# Editing a nanobody against the BFD domain protein of *Thermanaerovibrio acidaminovorans*

The target is the BFD domain protein, a (2Fe-2S)-binding domain protein, from *Thermanaerovibrio acidaminovorans*.

Target sequence: MRCARSGCGCGCGGGGWTSGGSPCPRCGAEGSRVHSRTVESLVTSPVPPGDYWLCTSPDCPVVYHSGDVIFTVDQVRVPVDFKAGASPRYVCYCDRITREQVLEAIRNGAVTVDDVARMTGGMRGGRCGENNPKGRCCHGDVMALISSGG

Starting nanobody, the first reference: QVQLQQSGGGLVQAGGSLRLSCAASGRDFKILASGWFRQAPGKEREFVGGIRAEDGSITYADSVRGRFTISRDDAKATVYLQMNSLKPEDTAVYYCATKIRRLGNRRGKLESIWGQGTQVTVSS

Predicted complex (target, then binder):
């Protein structure tokens, strides 16, 4: 697995994520599994061992949880793109490419992920598991923007 | 290679105070953050408070804000938790933790190192 052309270094497509998530202690929403490596890299405080889940609710301040352990947006060293108030809204965290930059590339004719990578200079970092709060490659997020017509 | 030694703790009456200490030792690491967690019987470990090395900012859990104070002594690589106005519900094993970046062969890796735990019991 990898985003070889962009240098993302993370999985392209699904795979690896387990669905049987734990409910968020704050909002109750079922979490998406995230590797502890991601949590350790992005949370500014020490991180207990355990299995972690991402809270995907936009209005909930919780980002990561494991049982009753929670880490909120103010404890994560980067803006979490889908959370309310995130600024800037990154699509590619390794190279700090924003949603606006991707949309601009699409307006200027980008139709593939490779086009976006070339036009923005992004998607070259290869450490998405450590830099992206979702613990995954931004390839899918870029494809979603292209598919929506930017 | 990197170890945390905790001290302090014990039995105290409600309303009392205790001070916990956590000293880091070892070589070839940089401390990025330090903090305290606690685990009451039958419960999961919970965050109590932490301090970031970069800017010294401190975060507390709501349940202890105003009663507990975190401080550090950089020369001794030690972080402290001053616990005032203790309540029976503060009874727990308290763990210090330190987020470090290892230097040398493992440059760039972040990891969390944990102390052995210290029992705090608050009697009513």
């Amino acid at each position: 697995m990898r985003c070889a052309r962009s240098g993302c270094g993370c999985g392209c497509g699904g795979g690896g994520w387990t669905s049987g998530g734990s409910p968020c202690p704050r909002c109750g929403a079922e979490g998406s599994r995230v590797h502890s490596r991601t949590v350790e890299s992005l949370v500014t405080s020490p991180v207990p061992p355990g299995d972690y889940w991402l809270c995907t609710s936009p209005d909930c301040p919780v980002v990561y949880h494991s049982g009753d352990v929670i880490f909120t947006v103010d404890q994560v060293r980067v803006p979490v793109d889908f959370k309310a108030g995130a600024s800037p809204r990154y699509v590619c965290y390794c190279d700090r490419i924003t949603r606006e930059q991707v949309l601009e590339a699409i307006r200027n004719g980008a139709v593939t992920v490779d086009d976006v990578a070339r036009m923005t200079g992004g998607m070259r970092g290869g450490r998405c598991g450590e830099n992206n709060p979702k613990g995954r490659c931004c390839h899918g997020d870029v494809m979603a923007l292209i598919s929506s017509g930017g | 290679q990197v170890q945390l030694q905790q001290s302090g703790g014990g039995l105290v009456q409600a309303g009392g105070s205790l001070r916990l200490s956590c000293a880091a030792s070892g070589r070839d690491f940089k401390i990025l953050a330090s903090g305290w967690f606690r685990q009451a019987p039958g419960k999961e470990r919970e965050f109590v408070g932490g301090i970031r090395a970069e800017d010294g900012s401190i975060t507390y859990a709501d349940s202890v804000r105003g009663r507990f104070t975190i401080s550090r002594d950089d020369a001794k690589a030690t972080v402290y938790l001053q616990m005032n106005s203790l309540k029976p519900e503060d009874t727990a094993v308290y763990y210090c933790a330190t987020k470090i970046r290892r230097l040398g062969n493992r440059r760039g890796k972040l990891e969390s190192i944990w102390g052995q735990g210290t029992q705090v019991t608050v009697s009513s």

Every structure and every statement about binding here comes from a structure prediction model, and nothing was measured in the laboratory. Residues are numbered sequentially along each chain.

## Tyrosine at 98, proline at 110, valine at 112

The first variant carried three edits in CDR3 of the binder: tyrosine in place of Thr98, proline in place of Leu110 and valine in place of Ser112. Thr98 lay at the edge of the target's Pro46, and Leu110 made only slight contact with the target's Glu40 and Ser41. Ser112 did more: it hydrogen-bonded to Glu40 and to the backbone of Val47, and rested against Pro46.

Together the edits are predicted to weaken binding greatly, and the reference stayed as it was. The model gave no pose reliable enough to read new contacts from. Valine cannot form the side-chain hydrogen bonds that serine made, which may be part of the reason, but the three edits were not separated.

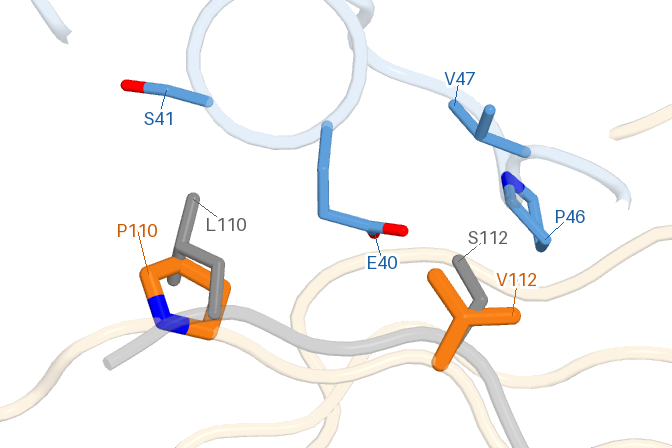
Close-up of valine in place of Ser112 and proline in place of Leu110, laid onto the earlier design's pose, with the old side chains gray, the new ones orange and target residues Glu40, Ser41, Pro46 and Val47 blue. Each close-up shows one of several predicted models, with close polar atoms joined by dashes; some don't hold up in repeat predictions, and the text doesn't count them.

## Leucine at 99, lysine at 111, threonine at 112

The next variant put leucine in place of Lys99, lysine in place of Glu111 and threonine in place of Ser112, all in CDR3. Lys99 formed a salt bridge with the target's Glu40, hydrogen-bonded to the backbone of Glu40 and Ser45, and lay against Ser45 and Pro46. Glu111 sat near Glu40 with little contact. Ser112 had the role described above.

The predicted effect is strongly negative, and the reference did not change. Again the pose could not be trusted. Leucine has no charge to offer Glu40, so losing the salt bridge is a plausible cause, though the edits came as a set.

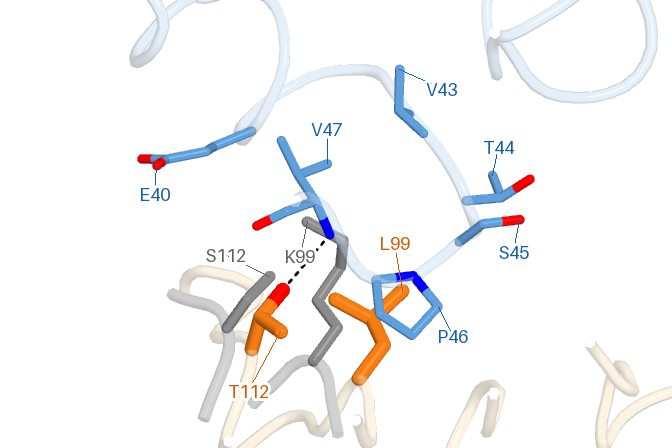
Close-up of leucine in place of Lys99 and threonine in place of Ser112, with target residues Glu40, Val43, Thr44, Ser45, Pro46 and Val47.

## Tryptophan at 98, asparagine at 110, lysine at 111

This variant placed tryptophan at Thr98, asparagine at Leu110 and lysine at Glu111. In the reference, all three CDR3 residues touched the target only lightly: Thr98 at Pro46, Leu110 at Glu40 and Ser41, and Glu111 at Glu40.

The set is predicted to strengthen binding, and the variant became the new reference. Asn110 hydrogen-bonded to the backbone of the target's Ser41 and Val43, while Trp98 and Lys111 still made only slight contact. Elsewhere, the binder's Lys99 gained a hydrogen bond to the backbone of Val43, and its Lys109 formed a salt bridge with the target's Glu130. The binder's Arg52 lost its contact with Thr44, and Ser112 its contact with Pro46. A polar side chain at 110 probably helped by reaching backbone that leucine could not hydrogen-bond, but the share of each edit is unknown.

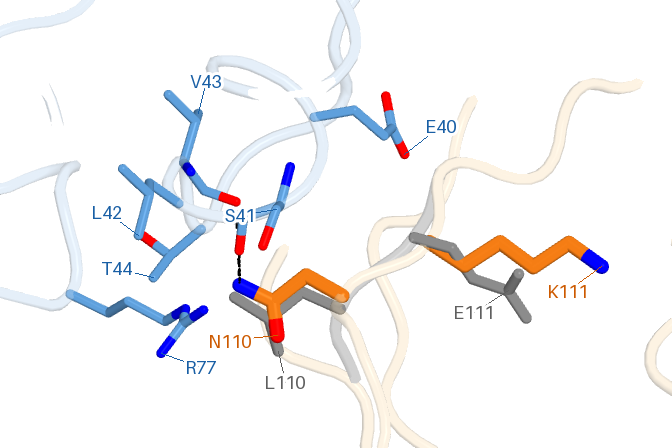
Close-up of asparagine in place of Leu110 and lysine in place of Glu111, with the old binder laid onto the new pose and target residues Glu40, Ser41, Leu42, Val43, Thr44 and Arg77.

## Serine at 33, aspartate at 52, aspartate at 112

Here serine replaced Ala33 in CDR1, and aspartate replaced both Arg52 in CDR2 and Ser112 in CDR3. Ala33 grazed the target's Thr44, Ser45 and Pro46. Arg52 formed a salt bridge with the target's Asp74. Ser112 hydrogen-bonded to Glu40 through both its backbone and its side chain, and its side chain also bonded to the backbone of Val47.

The variant is computed to be highly unfavorable, so the reference was kept. Ser33 gained a hydrogen bond to the backbone of Thr44, but Asp52 no longer had a salt bridge. Asp112 kept its bond to the Val47 backbone while placing a negative charge close to Glu40. The binder's Lys99 lost its salt bridge with Glu40, and Asn110 lost both hydrogen bonds. Negative charge facing an acidic patch is the likely problem, without showing which aspartate cost more.

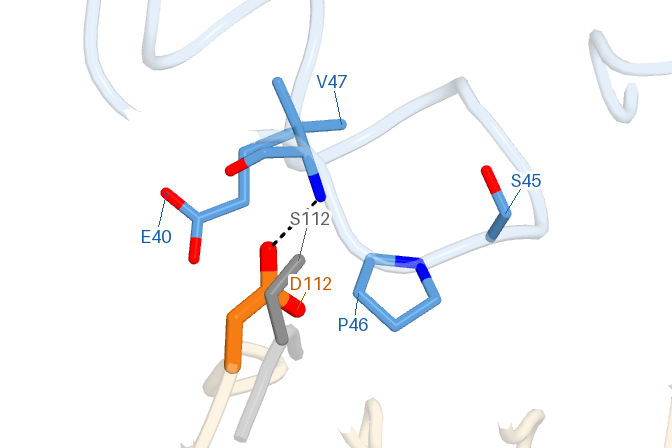
Close-up of aspartate in place of Ser112, with target residues Glu40, Ser45, Pro46 and Val47.

## Lysine at 97, tyrosine at 110, tyrosine at 112

Three CDR3 edits followed: lysine in place of Ala97, tyrosine in place of Asn110 and tyrosine in place of Ser112. Ala97 sat against the target's Pro46, Asn110 hydrogen-bonded to the backbone of Ser41 and Val43, and Ser112 held Glu40 and the Val47 backbone.

The combination is predicted to be very harmful, and the reference stood. No dependable pose emerged. All three new side chains are larger than the old ones, so crowding is possible, but this variant cannot say where.

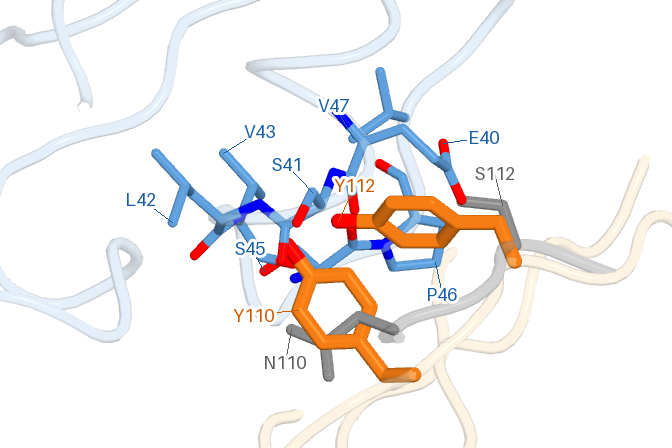
Close-up of tyrosine in place of Ser112 and tyrosine in place of Asn110, laid onto the earlier design's pose, with target residues Glu40, Ser41, Leu42, Val43, Ser45, Pro46 and Val47.

## Arginine at 109

This variant had a single edit, arginine in place of Lys109 in CDR3. The lysine lay against the target's Glu130 and formed a salt bridge with it.

The edit is predicted to be harmless, with binding about the same, and the reference was left unchanged. Arg109 gave up Glu130 and came only lightly near Ser41 and Arg77 of the target. That so little changed suggests the contact with Glu130 contributes little.

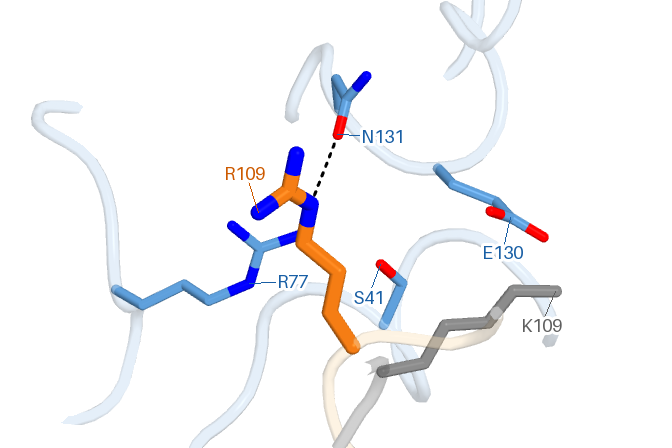
Close-up of arginine in place of Lys109, with target residues Ser41, Arg77, Glu130 and Asn131.

## Arginine at 32, glutamine at 52, arginine at 99

The edits here were arginine in place of Leu32 in CDR1, glutamine in place of Arg52 in CDR2 and arginine in place of Lys99 in CDR3. Leu32 rested on the target's Thr44, and Arg52 formed a salt bridge with Asp74. Lys99 paired with Glu40, hydrogen-bonded to the backbone of Glu40, Val43 and Ser45, and lay along Thr44, Ser45 and Pro46.

Binding is predicted to weaken greatly, and the reference was retained. The new contacts could not be read with any confidence. Arginine keeps lysine's positive charge, so if the edit at 99 mattered, charge alone may not satisfy that site. The other two edits could equally be to blame.

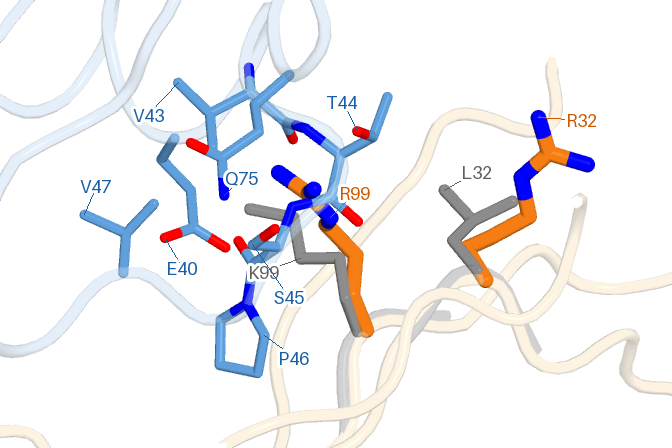
Close-up of arginine in place of Lys99 and arginine in place of Leu32, laid onto the earlier design's pose, with target residues Glu40, Val43, Thr44, Ser45, Pro46, Val47 and Gln75.

## Leucine at 97

Leucine in place of Ala97 was tested alone. The alanine, in CDR3, sat against the target's Pro46.

This one edit is computed to be highly unfavorable, and the reference remained. The model did not settle on a credible pose. Leucine is also nonpolar, so its greater size is the likelier fault.

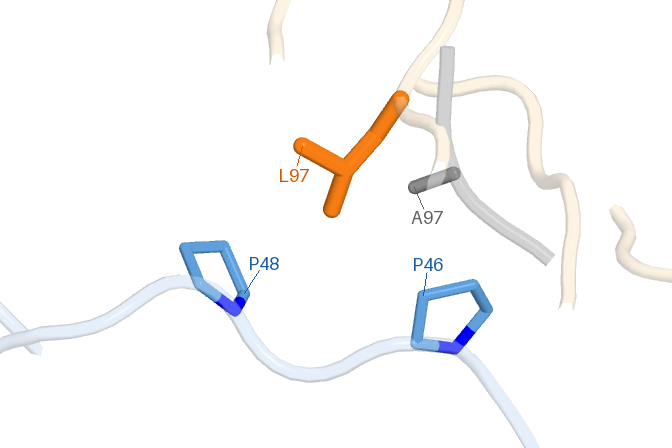
Close-up of leucine in place of Ala97, with target residues Pro46 and Pro48.

## Tyrosine at 110

Tyrosine in place of Asn110 was also tested alone. The asparagine hydrogen-bonded to the backbone of the target's Ser41 and Val43.

The predicted effect is positive, and this variant became the reference. Tyr110 lost those hydrogen bonds but lay against Ser41, Val43, Thr44 and Arg77, while the binder's Lys109 lost some contact with Glu130. The broad aromatic side chain probably repaid the lost bonds with a larger contact surface.

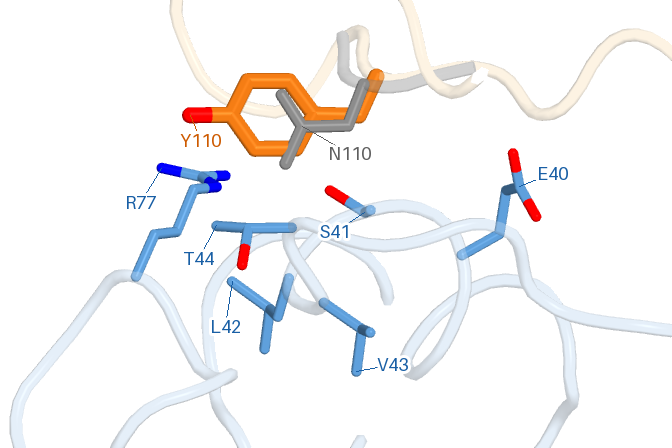
Close-up of tyrosine in place of Asn110, with target residues Glu40, Ser41, Leu42, Val43, Thr44 and Arg77.

## Threonine at 98, serine at 106, threonine at 112

Three more CDR3 edits came together: threonine in place of Trp98, serine in place of Arg106 and threonine in place of Ser112. Trp98 only skimmed the target's Pro46. Arg106 sat near the target's Arg127, like charge facing like. Ser112 held Glu40 and the Val47 backbone by hydrogen bonds.

The set is predicted to be helpful, and it was carried forward as the reference. Thr112 kept all of serine's hydrogen bonds and added contact with Pro46, which the binder's Phe37 also gained. Thr98 still touched Pro46 slightly, and Ser106 had no lasting contact. Lys99 lost its bond to the Ser45 backbone, and Tyr110 its contact with Thr44. Threonine's extra methyl group may account for the gain at Pro46, but removing Arg106 could have helped as well.

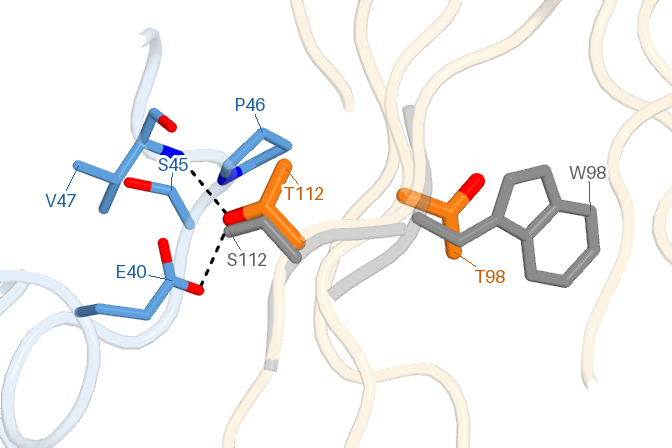
Close-up of threonine in place of Ser112 and threonine in place of Trp98, with target residues Glu40, Ser45, Pro46 and Val47.

## Glutamine at 34, serine at 98, aspartate at 99

This variant put glutamine in place of Ser34 in CDR1, serine in place of Thr98 and aspartate in place of Lys99. Ser34 and Thr98 each made slight contact with the target's Pro46. Lys99 kept its salt bridge with Glu40, its bonds to the backbone of Glu40 and Val43, and its contacts along Thr44, Ser45 and Pro46.

The variant is predicted to be very harmful, and the reference held. Its pose was too uncertain to interpret. Aspartate would set a negative charge against Glu40 where a positive one had been, the most likely reason among edits that were not separated.

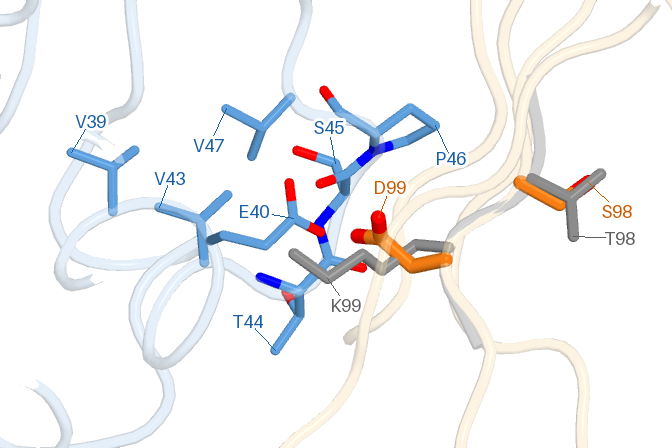
Close-up of aspartate in place of Lys99 and serine in place of Thr98, laid onto the earlier design's pose, with target residues Val39, Glu40, Val43, Thr44, Ser45, Pro46 and Val47.

## Aspartate at 33, valine at 98, isoleucine at 112

Aspartate replaced Ala33, valine replaced Thr98 and isoleucine replaced Thr112. Ala33 rested on the target's Ser45, and Thr98 brushed Pro46. Thr112 hydrogen-bonded to Glu40 and the Val47 backbone while touching Pro46.

A large loss of binding is predicted, and the reference was not replaced. There was no reliable pose to examine. Isoleucine cannot make threonine's side-chain hydrogen bonds, a probable contributor, though the aspartate may also have done harm.

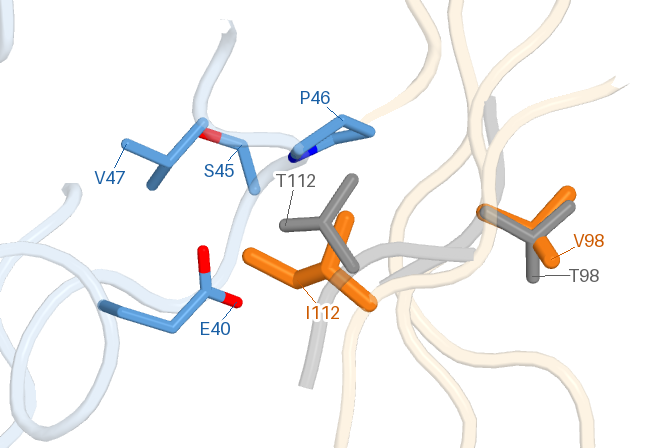
Close-up of isoleucine in place of Thr112 and valine in place of Thr98, laid onto the earlier design's pose, with target residues Glu40, Ser45, Pro46 and Val47.

## Phenylalanine at 33, isoleucine at 97, valine at 110

The edits were phenylalanine in place of Ala33, isoleucine in place of Ala97 and valine in place of Tyr110. The two alanines sat against the target's Ser45 and Pro46 respectively, and Tyr110 lay on Ser41 and Arg77.

The predicted effect is strongly negative, leaving the reference in place. The pose was again unreliable. Bulk at 97 is a likely cause, since leucine there was harmful by itself, but the other edits may have added to it.

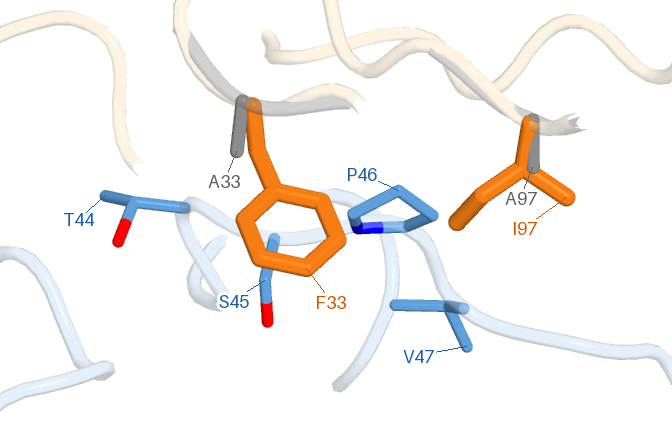
Close-up of phenylalanine in place of Ala33 and isoleucine in place of Ala97, laid onto the earlier design's pose, with target residues Thr44, Ser45, Pro46 and Val47.

## Tyrosine at 32, phenylalanine at 110, arginine at 111

This variant had tyrosine in place of Leu32, phenylalanine in place of Tyr110 and arginine in place of Lys111. Leu32 touched the target's Thr44 slightly, Tyr110 lay on Ser41 and Arg77, and Lys111 was only marginally in contact with Glu40.

Binding is predicted to be much weaker, and the reference was unchanged. Phe110 kept Ser41 but lost Arg77, Tyr32 had no stable contact, and Arg111 behaved like the lysine. The binder's Lys99 lost its bond to the Val43 backbone, while Lys109 regained a salt bridge with Glu130. These modest shifts do not fully explain so large a drop.

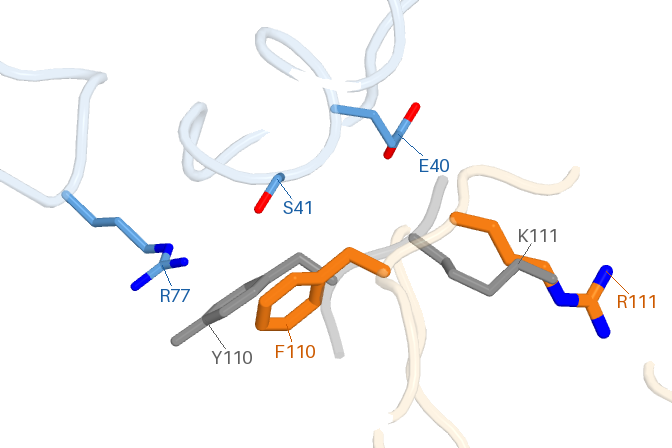
Close-up of phenylalanine in place of Tyr110 and arginine in place of Lys111, with target residues Glu40, Ser41 and Arg77.

## Glycine at 33, arginine at 110, arginine at 111

The last variant put glycine in place of Ala33, arginine in place of Tyr110 and arginine in place of Lys111. Ala33 sat against the target's Ser45, Tyr110 against Ser41 and Arg77, and Lys111 lightly beside Glu40.

It is computed to be highly unfavorable, and the reference stayed. Arg110 still lay on Arg77, but with like charges close together, and it lost Ser41. Gly33 made only slight contact with Thr44 and Pro46, Arg111 changed little, and Lys109 again paired with Glu130. Repulsion at Arg77 is a reasonable explanation, though not an isolated one.

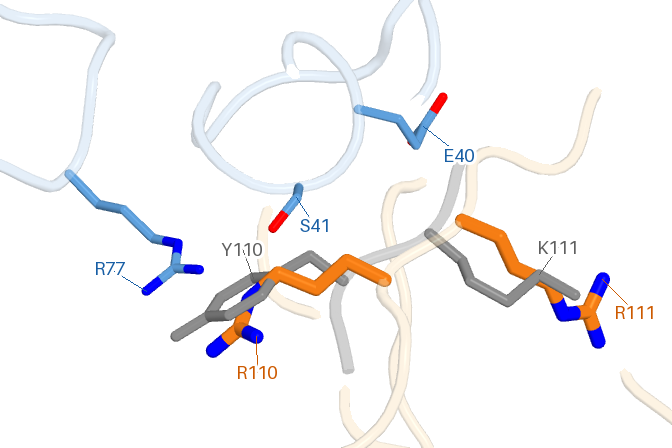
Close-up of arginine in place of Tyr110 and arginine in place of Lys111, with target residues Glu40, Ser41 and Arg77.

## The final design

The best design overall was the variant with threonine at 98, serine at 106 and threonine at 112, built on tyrosine at 110. Compared with the start, it has serine at 106, tyrosine at 110, lysine at 111 and threonine at 112. It is predicted to bind far better than the starting nanobody, and the model is confident of its interface.

Final sequence: QVQLQQSGGGLVQAGGSLRLSCAASGRDFKILASGWFRQAPGKEREFVGGIRAEDGSITYADSVRGRFTISRDDAKATVYLQMNSLKPEDTAVYYCATKIRRLGNSRGKYKTIWGQGTQVTVSS

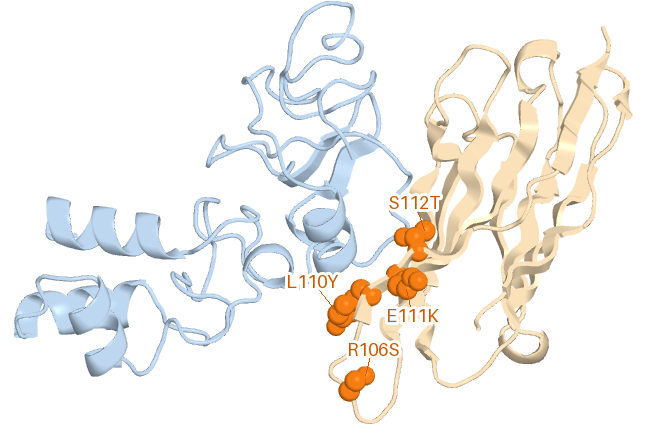
The whole final complex, with the target pale blue, the binder pale orange and the side chains that differ from the start shown as orange spheres.

## What this target wants from a binder

The predictions favor a CDR3 that meets the stretch from Glu40 to Pro49 with a few well-matched side chains. At 99 they favor lysine, which pairs with Glu40 and bonds to nearby backbone. Leucine, arginine and aspartate all appeared in variants with large losses, though never alone.

At 112 they favor a small side chain that can hydrogen-bond to Glu40 and the Val47 backbone. Threonine, which also touches Pro46, was part of one gain and one loss, the latter alongside leucine at 99. Valine, isoleucine, aspartate and tyrosine appeared only in losing sets.

Position 97 calls for alanine against Pro46. Leucine alone was harmful there, and lysine and isoleucine fared badly in company. Position 110 favors tyrosine over Ser41 and Arg77: it improved on asparagine by itself, while proline, valine, phenylalanine and arginine all came in losing sets.

Alanine at 33 is the cautious choice, since every replacement came in a losing set. The binder's Phe37 and Trp114, which lie against the target's prolines, were never varied, so their importance is only inferred. Position 109 tolerates lysine or arginine. Above all, the predictions advise against negative charge near Glu40, positive charge crowding Arg77, and bulk at 97.